The surface this nanobody covered on AllR, an HTH-type transcriptional repressor from Pseudomonadota, was a glutamate-rich helix face beside an exposed leucine. All structures and binding effects here were computed, not measured.

Target: MQGDKKSNSPDSKLAKAVKESKAPAISRAAAILRLLGKSDAPLPLQSIARTLDLVPSTCLYVLRALVAEELVAFDADTKRYSLEAGVLSLARNWLRRDQFNDVAQPILDRLSRTYDVTTLGVNMLGLDHMIVVAAAQSNNNFHLSAQIGSRFPALISATGRCIAAFGEYSLDDLQQRFETLRWDEPPTFEQWLEQVEQAKVNGYAIDEGNYISGVTVLSAPVWKTPTKLSHALVAVGLSSAIRRTDVEELKKALVSSAKALTNQLCGKE

Starting nanobody: QVQLQESGGGLVQAGGSLRLSCAVSGISVADANSYWYRQAPGKQRELVAIIFATGRKMYADSAKGRFTISRDNTKNTVYLQMDNLKPEDTAVYYCNARLNKRSYWGQGTQVTVSS

Structure prediction before any mutation:
């Protein structure tokens, strides 16, 4: 008997295995994939195991399974692991269904060119994370490490205040996640809530050096459906460079662009 | 000089109601964000409810559906209506107002809920 539930057919065994996919082995595999995805270079077994606090034999076992699934590549000459092209196969259907990138990219390009800032489109994964799905880099010497596929805590930076202001989340959910955030110049939770309320009034959020010292971030909400906040437009740059830009015009342009994008994505209701 | 004075605490049986008042002087509650906190013996102080200057309200899960924060701008007073009280609501309740990056606290009022 495979546990407490009644499982008496081949279909029941498969269904049980799928329902139990949150087993530790799956969590370890996901952690390995995330680590490899943010790494600048292929990693050796010992580095992966140490970073994830895994026993090396356990780590190797999971890595071998991921290699067999074509999600991880192993280089026998260097003994290092990296993501394999199979991850693109997993992403293909999601990218085909999500039209945000195609509609947003020209807007991001125009904002980046006009105001000489880096612009990002981000997709929200509830209150846990957000992922960069579109980007336009500025021409200046500032190079933000955020790239398409970069993953951040949902409530960090200006976008986090935007999520809190325009999403419908409980105080406890916000506080619980806020307490896990890491900032260069941390606000208190009360200061952060004031900034969230101000973002609701203004239609955009701003982070002036809290997340990354010397960096200013602006964010405005984008709805893909009328009922749930799904995306944001982001403008980011060095605070000194932002001060030399017409900041008030940038704020207006960001808000109007986010509104136009919302209208294109969800239509009028 | 800004002063906050809580009142309305006391002893009440489970299932009962109390209304806390926070009389504010020196600043306008209409311009401030106002908060109710509570602290039970041996526990950390926790945020219970907020009313922003905009009038928007937020509640902790433990308070939602049972407690209502409000204010009266003409009396310059913030209220916390507490209904369906439970023994775990027993705590000292503190009023806090925040304006221009400054935070002002009352001295607290005891709420005791007997089973």
């Amino acid at each position: 008997m495979q546990g407490d539930k009644k499982s008496n057919s081949p279909d029941s065994k498969l269904a049980k295995a799928v329902k139990e996919s949150k087993a530790p082995a799956i969590s370890r595999a996901a952690a390995i994939l995330r680590l490899l995805g943010k790494s600048d270079a292929p990693l050796p077994l010992q580095s992966i195991a140490r970073t994830l606090d895994l026993v090396p034999s356990t780590c190797l076992y999971v890595l071998r399974a991921l290699v067999a699934e074509e999600l991880v590549a192993f280089d026998a000459d260097t003994k290092r692991y990296s993501l394999e092209a199979g991850v693109l196969s997993l992403a293909r259907n999601w990218l085909r269904r999500d039209q945000f990138n195609d509609v947003a990219q020209p807007i991001l390009d125009r904002l980046s060119r006009t105001y000489d800032v880096t612009t990002l489109g981000v997709n929200m994964l509830g209150l846990d994370h957000m992922i960069v799905v579109a980007a336009a880099q500025s021409n200046n010497n500032f190079h933000l490490s955020a790239q398409i596929g970069s993953r951040f805590p949902a409530l960090i930076s200006a976008t986090g205040r935007c999520i809190a202001a325009f999403g419908e989340y409980s105080l406890d959910d916000l506080q619980q996640r806020f307490e896990t955030l890491r900032w260069d110049e941390p606000p208190t939770f009360e200061q952060w809530l004031e900034q969230v309320e101000q973002a609701k009034v203004n239609g955009y959020a701003i982070d002036e050096g809290n997340y990354i010292s010397g960096v200013t971030v602006l964010s405005a909400p984008v709805w893909k459906t009328p009922t749930k906040l799904s995306h944001a437009l982001v403008a980011v740059g060095l605070s000194s460079a932002i001060r030399r830009t017409d900041v008030e015009e940038l704020k207006k342009a960001l808000v109007s662009s986010a509104k136009a994008l919302t209208n294109q994505l969800c239509g009028k209701e | 000089q800004v002063q906050l004075q809580e009142s309305g605490g006391g002893l009440v049986q489970a299932g009962g109601s109390l209304r806390l008042s926070c009389a504010v002087s020196g600043i306008s509650v209409a311009d401030a964000n106002s908060y109710w906190y509570r602290q039970a013996p041996g526990k950390q102080r926790e945020l219970v409810a907020i009313i922003f200057a905009t009038g928007r309200k937020m509640y902790a899960d433990s308070a939602k559906g049972r407690f209502t924060i409000s204010r009266d701008n003409t009396k310059n007073t913030v209220y916390l209506q507490m209904d369906n009280l439970k023994p775990e609501d027993t705590a000292v309740y503190y009023c806090n107002a925040r304006l221009n990056k400054r935070s002002y606290w009352g001295q607290g009022t005891q709420v005791t809920v007997s089973s």

Numbering runs sequentially along each chain, with no antibody scheme, so every residue numbered above 115 belongs to the target. At the start, the binder's Leu47, Ile50 and Met58 gathered around target Leu171, and Phe52 lay against Leu193 and Glu197. Binder Tyr37 and Thr54 hydrogen-bonded to Glu190 and Glu197 respectively, while Arg56 formed a salt bridge with Glu197 and Arg98 with Glu194. Each mutant was compared with its parent, the best design up to that point.

For I50S+R56F, predicted affinity fell sharply. In the parent's CDR2, Ile50 had rested on Leu171, and Arg56 had lain along Glu197 and Lys200. The mutant could not be placed reliably on the target. Giving up a hydrophobic contact, a salt bridge or both could account for that.

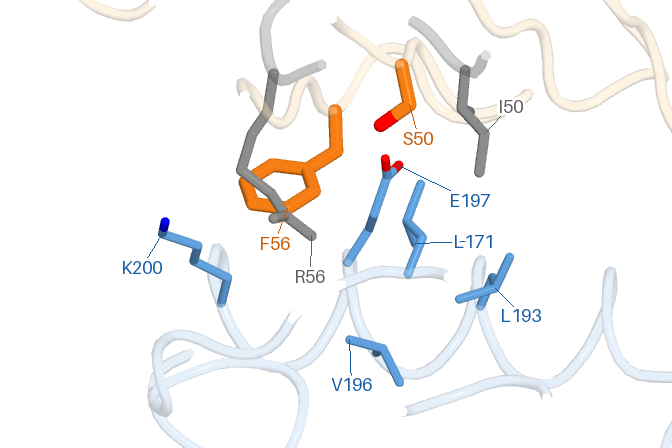
I50S+R56F near target Leu171, Glu197 and Lys200, with old side chains gray, new ones orange and target residues blue. Each close-up shows one of several predicted models, with close polar atoms joined by dashes; the text goes by what most predictions agree on, which may be fewer bonds.

Swapping in I50L+Y59H made a stronger predicted binder, which became the parent. Leu50 met Leu171 as isoleucine had, while His59 only grazed Leu171 and dropped the tyrosine's faint touch on Asp172. Leucine's branching may fit better, but the contacts did not explain the gain or separate the two substitutions.

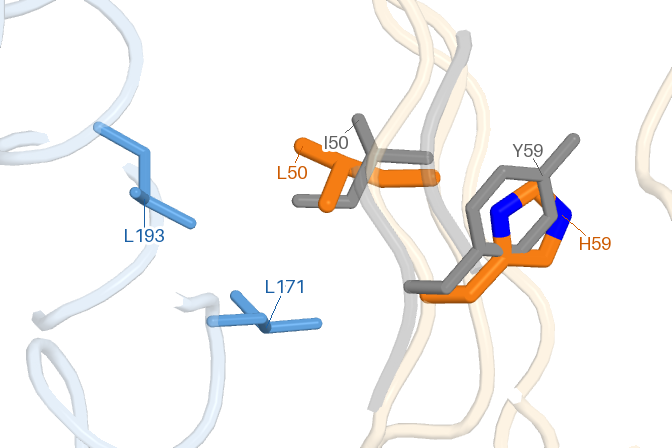
I50L+Y59H with target Leu171 and Leu193.

K101N outperformed the parent in modelled binding and was carried forward. In CDR3, Lys101 had made no lasting contact, whereas Asn101 hydrogen-bonded to target Gln191. A short amide, able to donate and accept hydrogen bonds, probably suited glutamine better than a long, mobile lysine did.

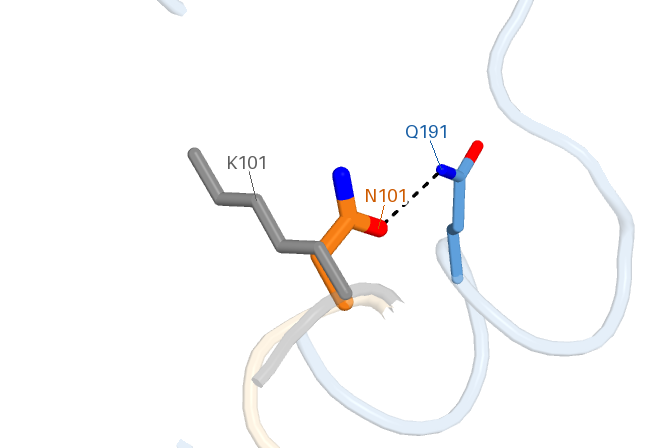
K101N beside target Gln191.

For L50F+M58Y+R98Q, the computed verdict was strongly unfavorable. No dependable binding geometry emerged. Two aromatic rings may have crowded Leu171, where Leu50 and Met58 had fitted, and glutamine could not reproduce Arg98's salt bridge to Glu194.

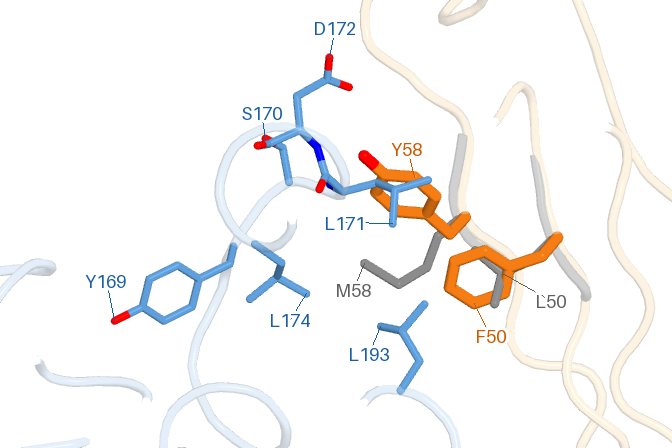
L50F+M58Y laid onto the parent's pose, around target Leu171, Leu174 and Leu193.

T54K was predicted to reduce affinity. Thr54 in CDR2 had nestled against Glu197 and hydrogen-bonded to it, but Lys54 lay against Val201 instead. Positive charge near a glutamate sounds attractive, yet the longer chain apparently overshot its partner.

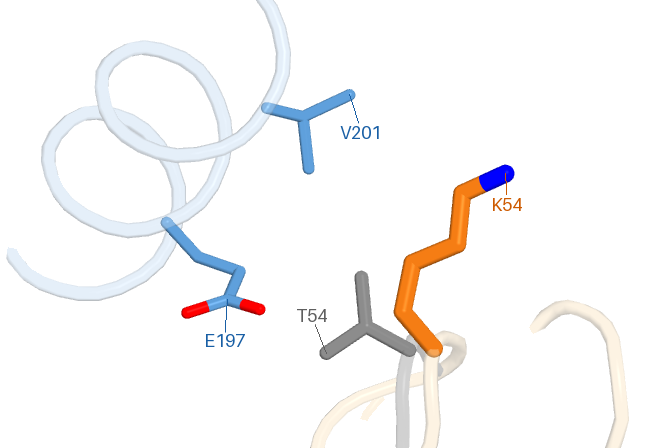
T54K with target Glu197 and Val201.

L50T+T54N+R98Y was expected to bind far less tightly than the parent. Its placement was too uncertain to read new contacts. The substitutions disturbed Leu50's packing on Leu171, Thr54's bond to Glu197 and Arg98's charge pairing with Glu194 together, so none could be singled out.

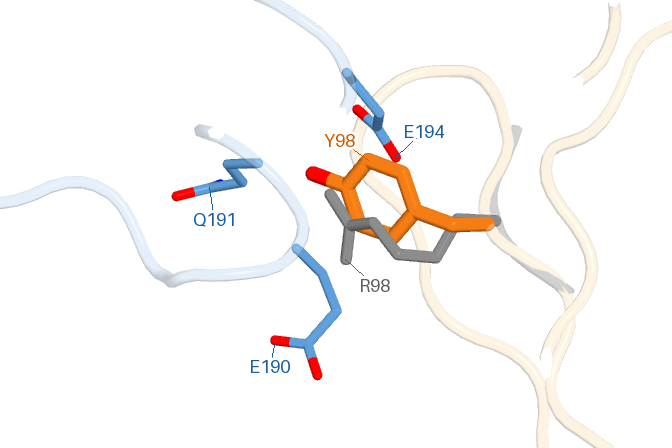
R98Y laid onto the parent's pose, near target Glu190, Gln191 and Glu194.

With F52Y, predicted affinity dropped steeply. Phe52 in CDR2 had sat against Leu193 and Glu197, and adding one hydroxyl left the model without a trustworthy complex. The ring's tip may occupy a snug, nonpolar spot with no room or partner for that group.

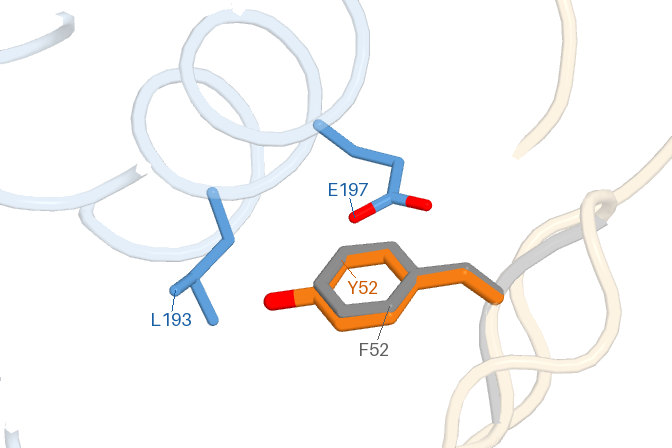
F52Y laid onto the parent's pose, against target Leu193 and Glu197.

Introducing L50K+M58I+H59M gave a much weaker predicted binder. Again the binding mode was unresolved. Leu50 and Met58 had both covered Leu171, with His59 at the fringe. Burying lysine's charge beside that leucine was a plausible cause, though the stiffer, branched Ile58 could also have contributed.

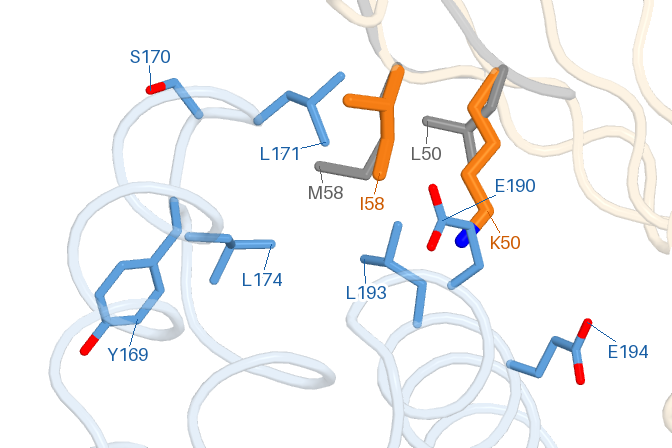
L50K+M58I laid onto the parent's pose, near target Leu171, Leu174 and Leu193.

T54A underperformed the parent by a wide margin in modelled binding. Alanine lost threonine's hydrogen bond and scarcely reached Glu197. Together with the lysine result, this suggested that the position needed a short polar side chain able to meet the carboxylate.

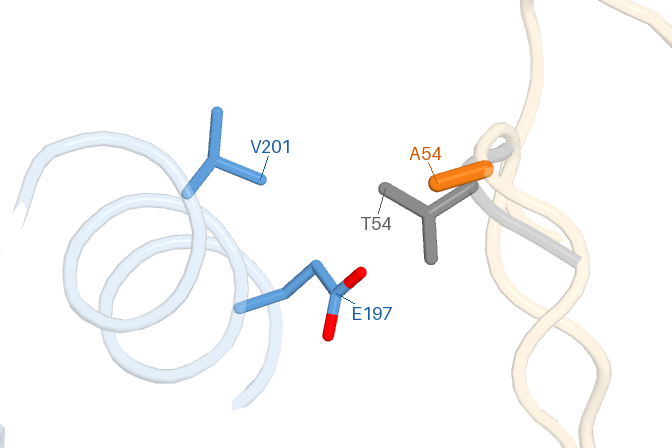
T54A with target Glu197 and Val201.

For N33S+Y35F+H59Y, the predicted verdict was favorable, and this mutant became the parent. In CDR1, Asn33 had only brushed Glu194, whereas Ser33 sat against it and formed a hydrogen bond. Phe35 kept the tyrosine's contact with Glu190, and position 59 returned to its original, peripheral tyrosine. Binder Arg98 and Asn101 also gained packing on Gln191. The CDR1 changes may have let the binder settle closer to the helix, though no single substitution could take the credit.

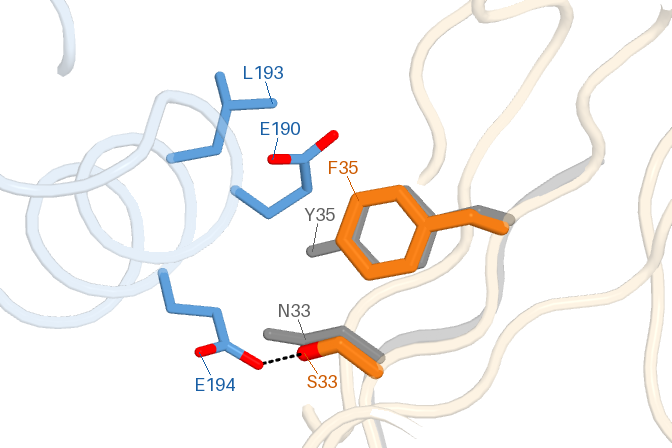
N33S+Y35F beside target Glu190, Leu193 and Glu194.

S33R+F35Y greatly reduced computed affinity. No convincing complex was found to replace the one with Ser33 on Glu194 and Phe35 on Glu190. Since earlier parents had accommodated Tyr35, arginine was the likelier problem, perhaps too bulky for this spot despite its complementary charge.

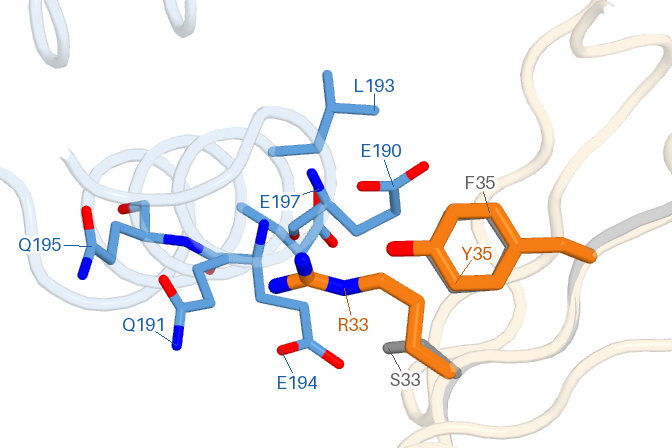
S33R+F35Y laid onto the parent's pose, facing target Glu190, Glu194 and Glu197.

R56S+R98F was predicted to bind less tightly than the parent. Ser56 hydrogen-bonded to Glu197, and Phe98 still lay across Glu190, Gln191 and Glu194, but both arginine salt bridges were gone. Binder Asn101 also lost its hold on Gln191, and Ser33 its packing on Glu194. Neutral contacts seemed an incomplete replacement for charge pairing on this acidic face.

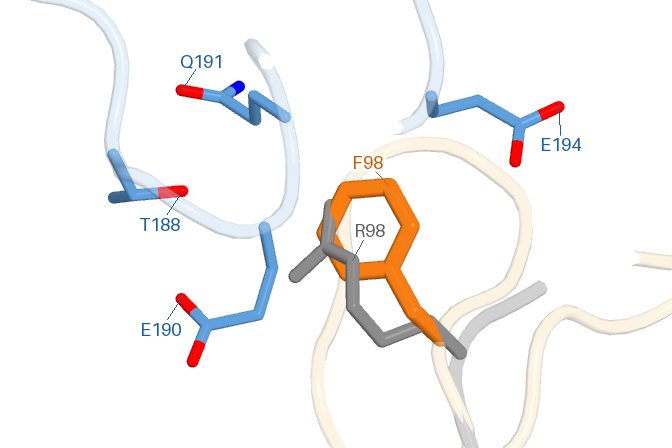
R98F with target Glu190, Gln191 and Glu194.

For S33N, predicted affinity stayed about level, and the parent was kept. Asparagine now packed and hydrogen-bonded with Glu194 as serine did, although Arg98 and Asn101 no longer packed against Gln191. Either small polar residue appeared to serve, suggesting that serine alone had not driven the earlier gain.

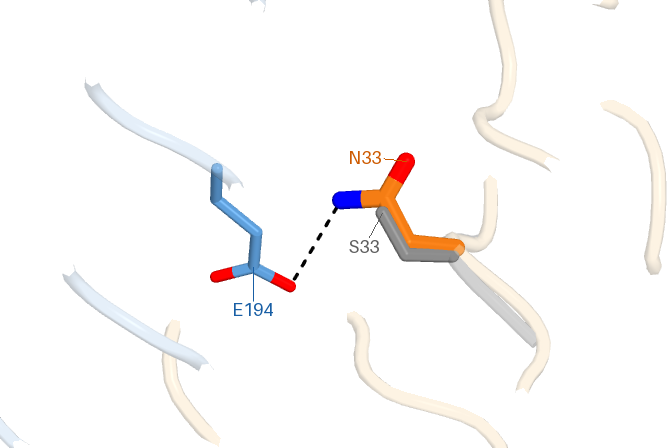
S33N beside target Glu194.

Swapping in F52N+T54Y+R98L left a far weaker predicted binder. Asn52 hydrogen-bonded to Glu197 but gave up Leu193. Tyr54 spread over Glu197 and Val201 without threonine's hydrogen bond, and Leu98 kept arginine's neighbors without its salt bridge. Elsewhere, binder Leu47 reached Phe189 and Asn101 gained a backbone hydrogen bond with Gln191, but Ser33 lost packing on Glu194 and Arg56 came near the like-charged Lys200. The new contacts apparently could not repay the losses.

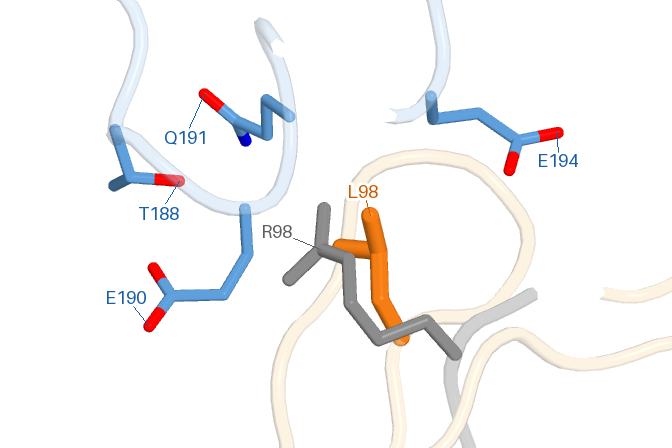
R98L with target Glu190, Gln191 and Glu194.

S33N+K57T paralleled the parent in modelled binding and was not adopted. Asn33 again preserved serine's bond to Glu194, while Arg98 and Asn101 shed their packing on Gln191. Neither lysine nor threonine at CDR2 position 57 engaged the target consistently, which probably explained why the result resembled S33N alone.

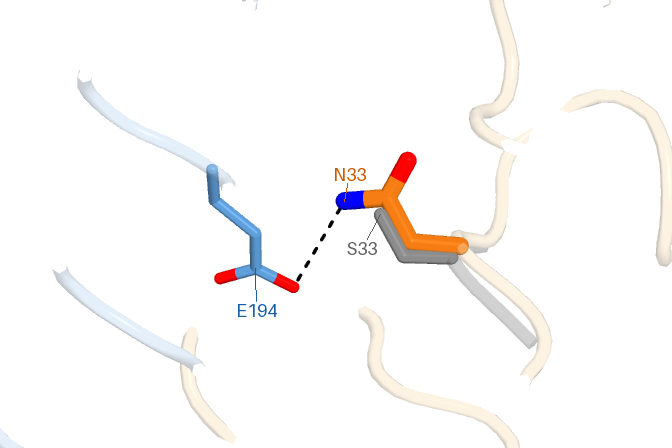
S33N with target Glu194.

The best design overall carried N33S+Y35F+I50L+K101N. It had a confidently modelled interface and was predicted to bind far better than the starting nanobody.

Final nanobody: QVQLQESGGGLVQAGGSLRLSCAVSGISVADASSFWYRQAPGKQRELVALIFATGRKMYADSAKGRFTISRDNTKNTVYLQMDNLKPEDTAVYYCNARLNNRSYWGQGTQVTVSS

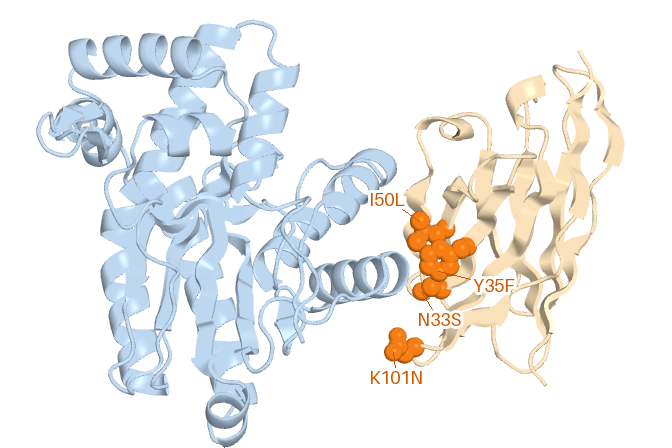
The final complex, with the target pale blue, the binder pale orange and the side chains that differ from the start as orange spheres.

The predictions favored a binder that covered target Leu171 with nonaromatic hydrophobic side chains, Leu47, Leu50 and Met58, and set Phe52 against Leu193. Along the acidic helix, they favored short hydrogen-bonding residues: Thr54 for Glu197, serine or asparagine at 33 for Glu194, and Asn101 for Gln191. Binder Phe35 and Tyr37 covered Glu190, while Arg56 and Arg98 supplied salt bridges to Glu197 and Glu194.

The clearest things to avoid were tyrosine at binder position 52 and alanine or lysine at 54. Polar or aromatic residues at 50, arginine at 33 and loss of either salt-bridging arginine were also disfavored, though only ever tested alongside other substitutions. On this acidic surface, the predictions favored positive charge where it could reach a glutamate without crowding or displacing a good contact.